# Designing a minibinder against an Actinomycetes cupin

The target is a cupin from Actinomycetes.

Target sequence: MPLIKSADAPTFEGPGMTATGLAAPSRGSGENSVWRFTLQAGSGGHAHAVSREEIFVALAGGARIEMDGAVADFRAGDALVIPADTVFRLSVPGDEPFEAVAVLPVGAYAQAPGGERVSPPWAQ

Starting binder sequence: MSRYSGLSKEEVRELMGRAIRAMRSGASLEEKRRVVEEVLRRIAEDDLDRFIFLLQFLAMYIRRKYPEVPKEEVREVFREIYDRAEEERRRR

All structures and binding effects described here are computed predictions, not measurements.

## Trial 1

Problem: The starting binder is the baseline, the best design so far. Its Gln56 touches target Pro15 and Met17 and hydrogen-bonds to His46 and the Pro15 backbone. Its Phe57 rests on target Val118, Pro121 and Trp122. What does Gln56Glu/Phe57Glu do?

Solution: The pair is predicted to weaken binding greatly and is dropped. No reliable bound arrangement emerges. Burying a charge in Phe57's nonpolar patch is probably costly, though neither change is tested alone.

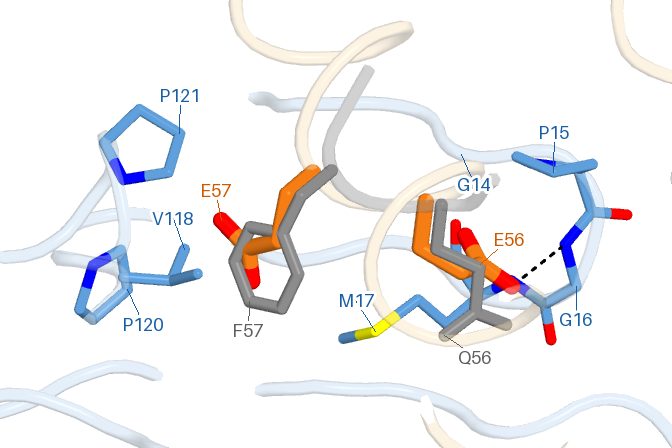
Gln56Glu/Phe57Glu near target Pro15, Met17, Val118 and Pro121, with old side chains gray, new ones orange and target residues blue. In every panel, a dashed line is a polar contact in that particular model; the text counts only contacts that most of the models share.

## Trial 2

Problem: Binder Arg63 grazes target Glu13. How does Arg63Leu fare?

Solution: It is predicted to strengthen binding and joins the baseline. Leucine also only grazes Glu13, so the contacts do not explain the gain.

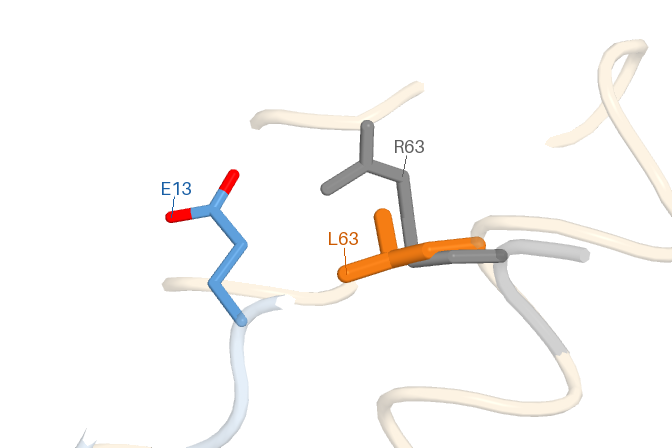
Arg63Leu beside target Glu13.

## Trial 3

Problem: Binder Phe57 lies against target Val118, Pro121 and Trp122. What follows from Phe57Ser?

Solution: The change is predicted to be harmful, so Phe57 stays. Serine reaches only Val118, and its small, polar side chain probably leaves this hydrophobic patch poorly covered.

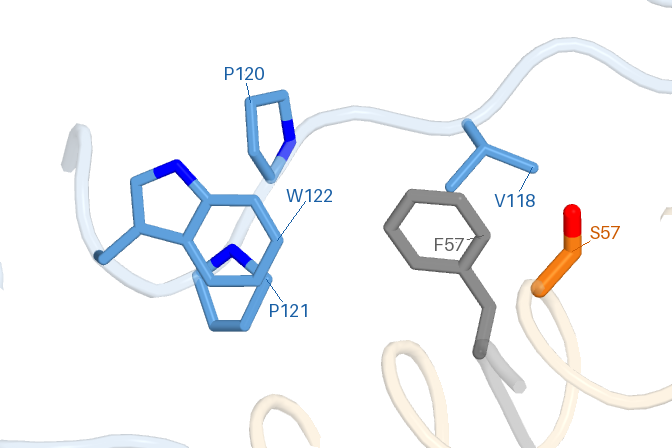
Phe57Ser with target Val118, Pro121 and Trp122.

## Trial 4

Problem: Binder Asp49 touches target His46 and Ala47, hydrogen-bonds to the Ala47 backbone and forms a salt bridge with target Arg89. What about Asp49Leu?

Solution: It is predicted to be strongly deleterious and is discarded. The binder can no longer be placed with confidence. Leucine is similar in shape but can form neither polar interaction, a likely reason for the loss.

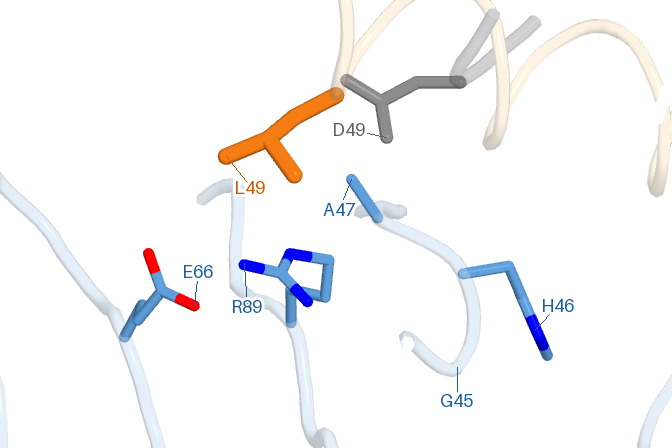
Asp49Leu near target His46, Ala47 and Arg89.

## Trial 5

Problem: Binder Lys9, on the first helix, has no consistent target contact. Does Lys9Arg matter?

Solution: The change is predicted to be neutral, and the baseline stands. Arginine keeps the positive charge and likewise finds no lasting partner.

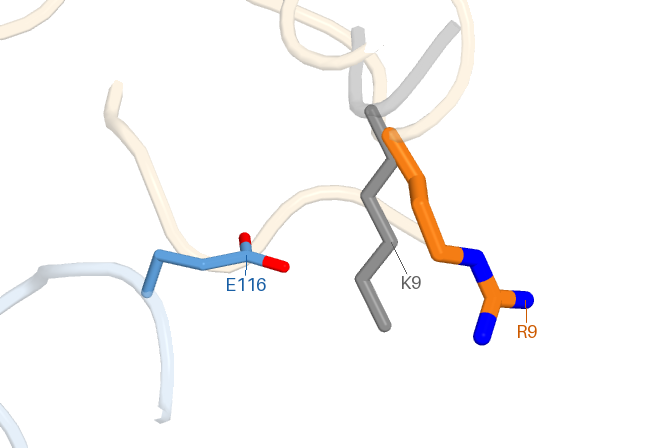
Lys9Arg with target Glu116.

## Trial 6

Problem: Binder Arg89 touches target Gly44, hydrogen-bonds to the Gly45 backbone and lies near the target's own Arg89. What does Arg89Met do?

Solution: Predicted to be beneficial, it enters the baseline. Methionine only brushes target Gly45 and Arg89, and binder Gln56 loses its hydrogen bond to target His46. Relief of repulsion between the two arginines probably outweighs the lost bonds.

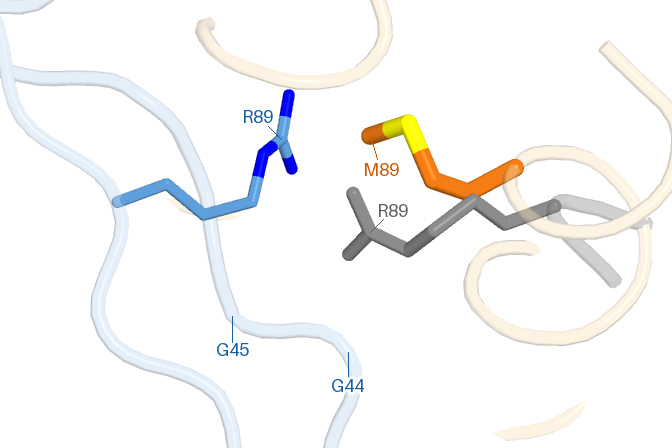
Binder Arg89Met beside target Gly44, Gly45 and Arg89.

## Trial 7

Problem: Binder Arg64 leans on target Phe12. How does Arg64Gln compare?

Solution: It is predicted to be harmless but is not adopted. Glutamine also meets Phe12, suggesting that this contact needs no positive charge.

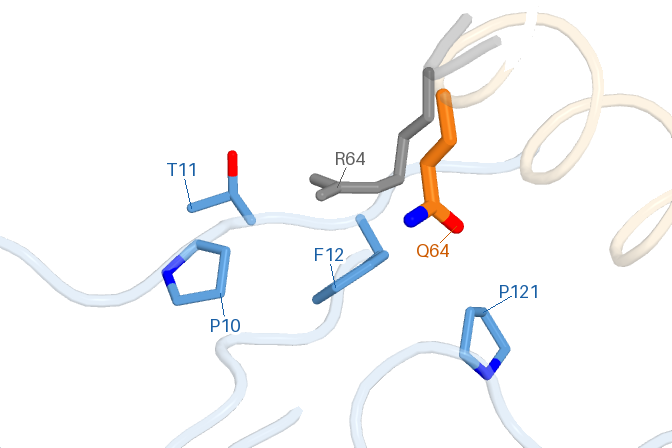
Arg64Gln near target Phe12 and Pro121.

## Trial 8

Problem: Binder Asp47, in a loop, skims target Pro113, while binder Gln56 touches target Pro15 and hydrogen-bonds to its backbone. What comes of Asp47Phe/Gln56Asn?

Solution: Binding is predicted to weaken sharply, and neither change is kept. Phe47 finds no stable contact, and the shorter Asn56 meets target His46 instead of Pro15. The binder shifts, and its Phe53 loses target Ala110 and Gln111. This displacement may explain the loss, but either change could cause it.

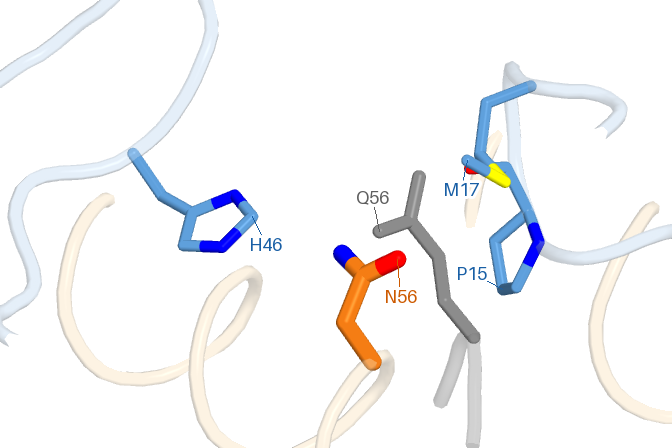
Gln56Asn with target Pro15, Met17 and His46.

## Trial 9

Problem: Binder Leu63 now rests on target Glu13, and binder Met89 brushes target Gly45 and Arg89. What does Leu63Lys/Met89Gln do?

Solution: The pair is predicted to be neutral, leaving the baseline unchanged. Lys63 forms a salt bridge and a backbone hydrogen bond with Glu13. Gln89 touches target Gly44 and hydrogen-bonds to the Gly45 backbone. These bonds may only repay the cost of taking polar groups out of water.

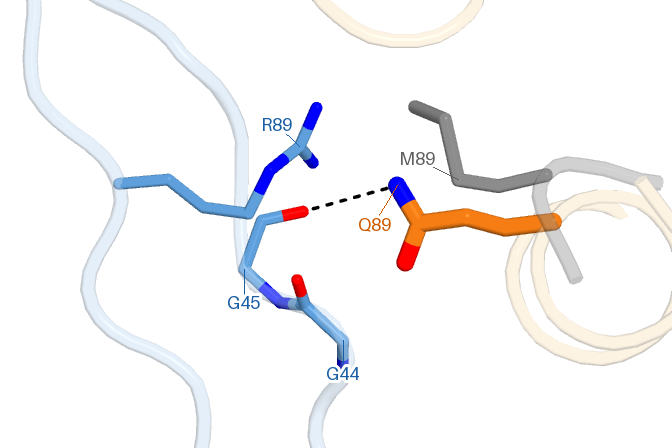
Met89Gln near target Gly44, Gly45 and Arg89.

## Trial 10

Problem: Binder Glu80, on the fourth helix, makes no persistent target contact. What about Glu80Ala?

Solution: It is predicted to be harmless, and Glu80 remains. Alanine makes no lasting contact either, so this position probably contributes little to the interface.

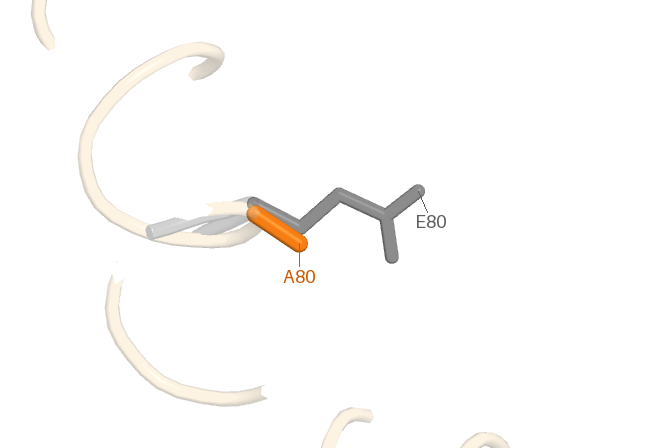
Glu80Ala, with no target residue near enough to draw.

## Trial 11

Problem: Binder Gln56 touches target Pro15 and bonds to its backbone, while binder Arg64 meets target Phe12. How does Gln56Glu/Arg64Pro fare?

Solution: The predicted effect is neutral, and the baseline holds. Glu56 lies along target Gly14, Pro15 and Gly16, hydrogen-bonding to the Gly16 backbone, and Pro64 still meets Phe12. The binder shifts, trading its Asp49 contacts with target His46 and Ala47 for first-helix contacts that may compensate. Tolerance of Glu56 here points to Phe57Glu as the likelier trouble in trial 1.

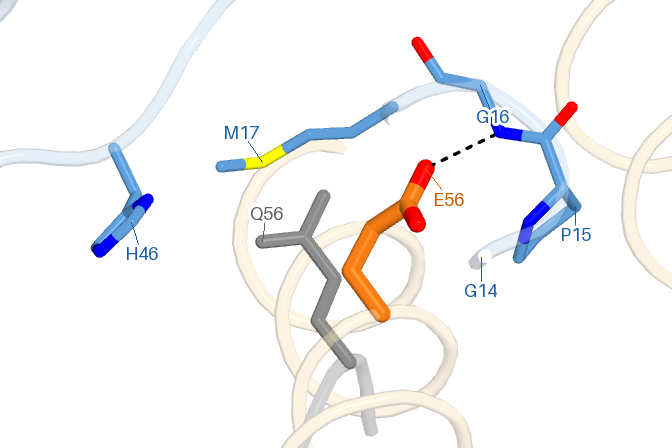
Gln56Glu beside target Gly14, Pro15 and Gly16.

## Trial 12

Problem: Binder Glu86 hydrogen-bonds to the backbone of target Gly44. What does the charge reversal Glu86Lys do?

Solution: It is predicted to leave binding about the same and is not retained. Lysine also bonds to the Gly44 backbone and touches target Ser43, suggesting that the sign of the charge matters little.

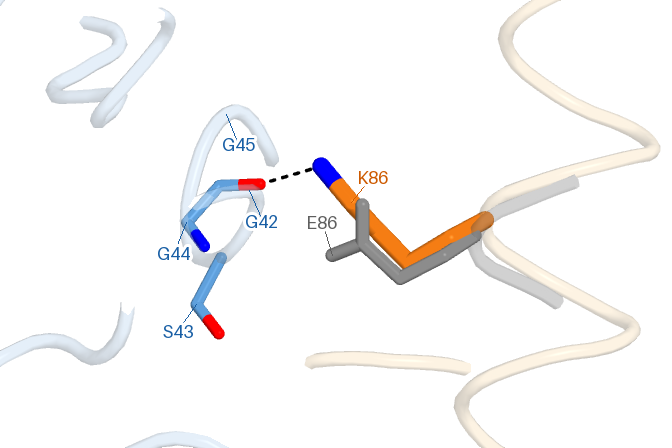
Glu86Lys near target Ser43 and Gly44.

## Trial 13

Problem: With binder Glu86 bonded to the target's Gly44 backbone, what follows from Glu86Ala?

Solution: This change is predicted to weaken binding and is dropped. Alanine has no steady hold on the target. Together with the lysine result, this suggests that the position needs a side chain able to hydrogen-bond to the loop.

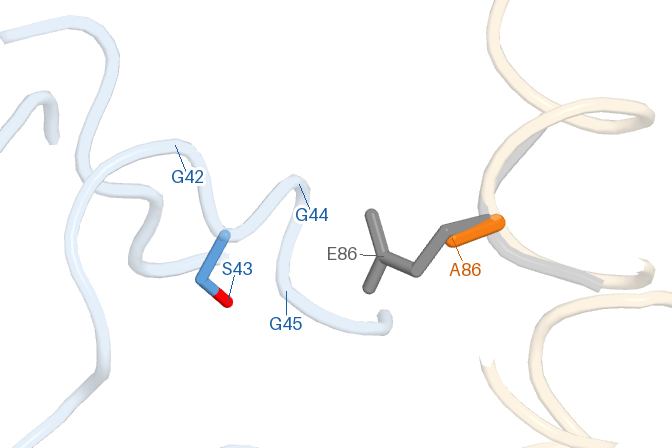
Glu86Ala beside target Gly42 through Gly45.

## Trial 14

Problem: Binder Arg79 hydrogen-bonds to target Gln40. How does Arg79Ser compare?

Solution: It is predicted to be neutral, so Arg79 stays. Serine loses Gln40, while binder Arg64 gains a hydrogen bond to the target's Pro121 backbone. The lost bond may be minor, or offset elsewhere.

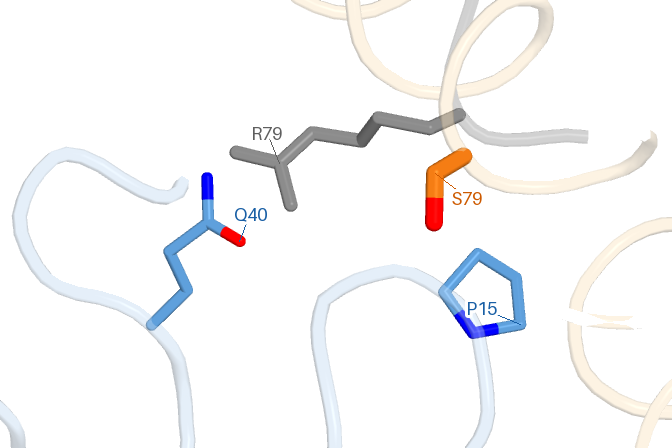
Arg79Ser with target Pro15 and Gln40.

## Trial 15

Problem: Binder Ala59 lightly contacts target Glu13, Gly14 and Pro15, and binder Glu86 bonds to the target's Gly44 backbone. What does Ala59Met/Glu86Asn do?

Solution: The pair is predicted to be helpful and joins the baseline. Met59 settles against all three of alanine's neighbors, while Asn86 hydrogen-bonds to the backbones of target Gly42 and Gly44 and touches Ser43. Binder Asp49 loses its salt bridge, and binder Gln56 its bond to target Pro15. A closer fit at both sites probably outweighs these losses, though neither change can be credited alone.

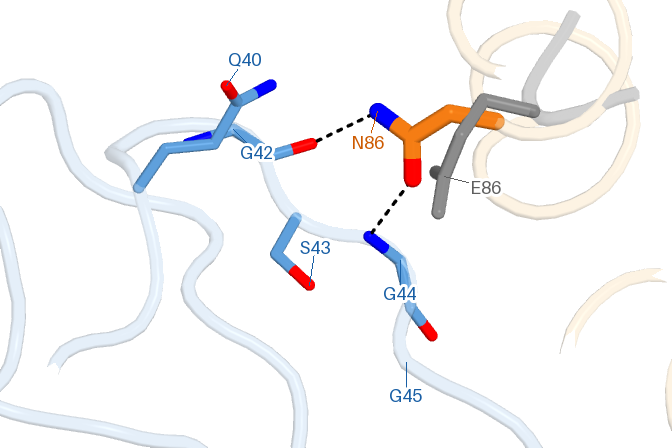
Glu86Asn near target Gly42, Ser43 and Gly44.

## Trial 16

Problem: Binder Leu55 touches target Pro15, and binder Met59 spans target Glu13 to Pro15. What comes of Leu55Trp/Met59Tyr?

Solution: The pair is predicted to be very harmful and is rejected. Both rings meet Pro15, but Tyr59 misses Glu13, and binder Arg50 and Phe57 lose some packing. Two bulky, rigid side chains may together prop the helix away from the target.

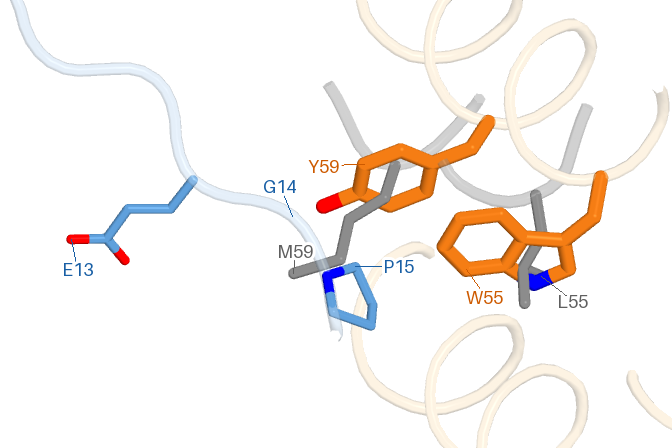
Leu55Trp/Met59Tyr beside target Glu13, Gly14 and Pro15.

## Trial 17

Problem: Binder Met60 contacts target Glu13, Gly14, Met17 and Trp122. What about Met60Leu?

Solution: It is predicted to be harmless, and the baseline keeps Met60. Leucine retains Glu13 and Trp122 and exchanges the others for target Phe12 and Pro121. Either hydrophobic side chain seems to fill this space.

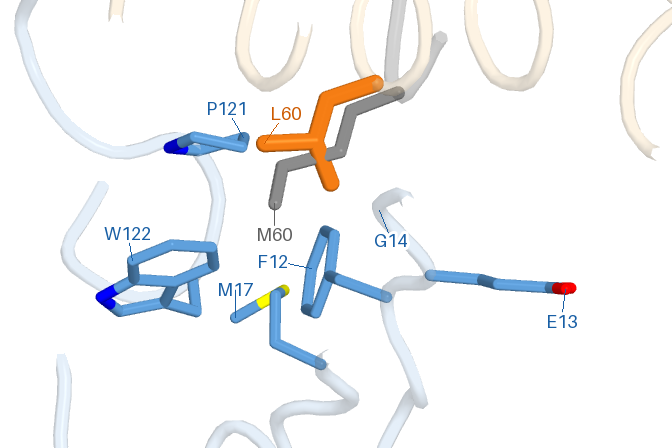
Met60Leu among target Phe12, Glu13, Met17, Pro121 and Trp122.

## Trial 18

Problem: Binder Asp49 touches target His46 and Ala47 and bonds to the Ala47 backbone, while binder Arg90 meets target Gly42. How does Asp49Pro/Arg90His fare?

Solution: It is predicted to weaken binding greatly and is discarded. His90 keeps Gly42 and adds a bond to its backbone, but Pro49 loses the Ala47 bond and only skims target Gly45, His46 and Arg89. Given trial 4, losing aspartate is the likelier cause, although it is not isolated here.

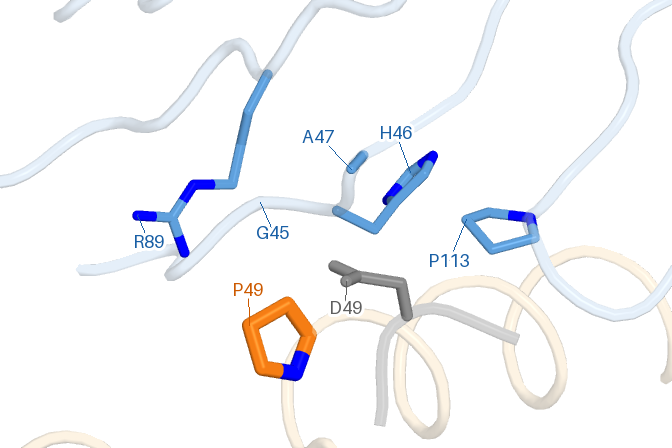
Asp49Pro near target Gly45, His46, Ala47 and Arg89.

## Trial 19

Problem: Binder Phe78 grazes target Pro15, and binder Tyr82 lies on target Pro15 and Gly16. What does Phe78Val/Tyr82Phe do?

Solution: The pair is predicted to be deleterious and is not kept. Both new residues contact the same partners, but binder Phe57 loses target Pro121 and Trp122, and binder Leu63 loses target Glu13. The smaller side chains may alter how the fourth helix supports the third, though their separate effects are unknown.

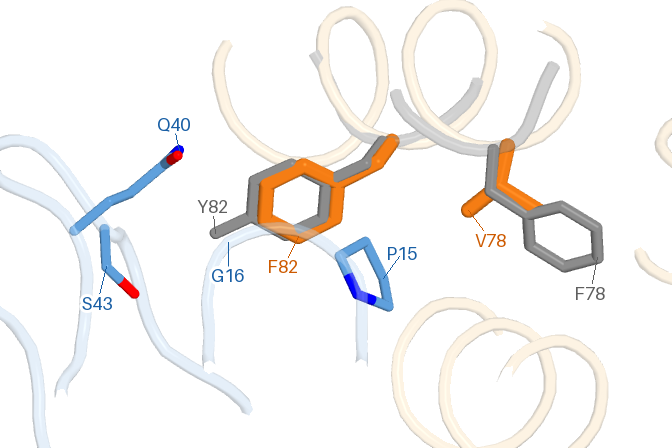
Phe78Val/Tyr82Phe with target Pro15 and Gly16.

## The resulting design

The best design comes from trial 15 and carries Ala59Met/Arg63Leu/Glu86Asn/Arg89Met. It is predicted to bind far better than the starting binder, with a confidently modelled interface.

Final binder sequence: MSRYSGLSKEEVRELMGRAIRAMRSGASLEEKRRVVEEVLRRIAEDDLDRFIFLLQFLMMYILRKYPEVPKEEVREVFREIYDRANEEMRRR

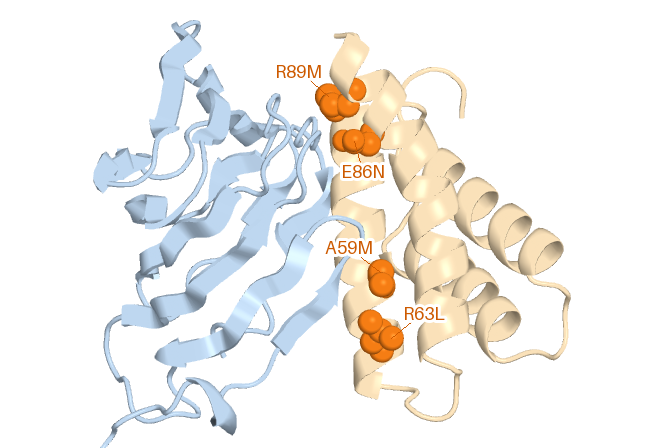
The final complex, with the target pale blue, the binder pale orange and side chains that differ from the start as orange spheres.

## What does this target want from a binder?

The predictions favor a largely hydrophobic face on the binder's third helix. Phe57 covers target Val118, Pro121 and Trp122, methionine or leucine suits position 60, and leucine is preferred to arginine at 63. Binder Met59, favored together with Asn86, lies along target Glu13 to Pro15. Binder Phe53 packs broadly around target His46 and Ala112, and binder Arg50 pairs with target Glu116, though neither is varied.

The target's loop from Gly42 to Ala47 appears to want hydrogen bonds to its backbone, supplied by binder Asp49 and a polar residue at 86. An uncharged residue is favored at binder position 89, beside target Arg89.

The predictions argue against replacing binder Asp49 with a nonpolar residue, making position 57 small or polar, or trimming 86 to alanine. They also disfavor paired large aromatics at 55 and 59, and the combinations Asp47Phe/Gln56Asn and Phe78Val/Tyr82Phe.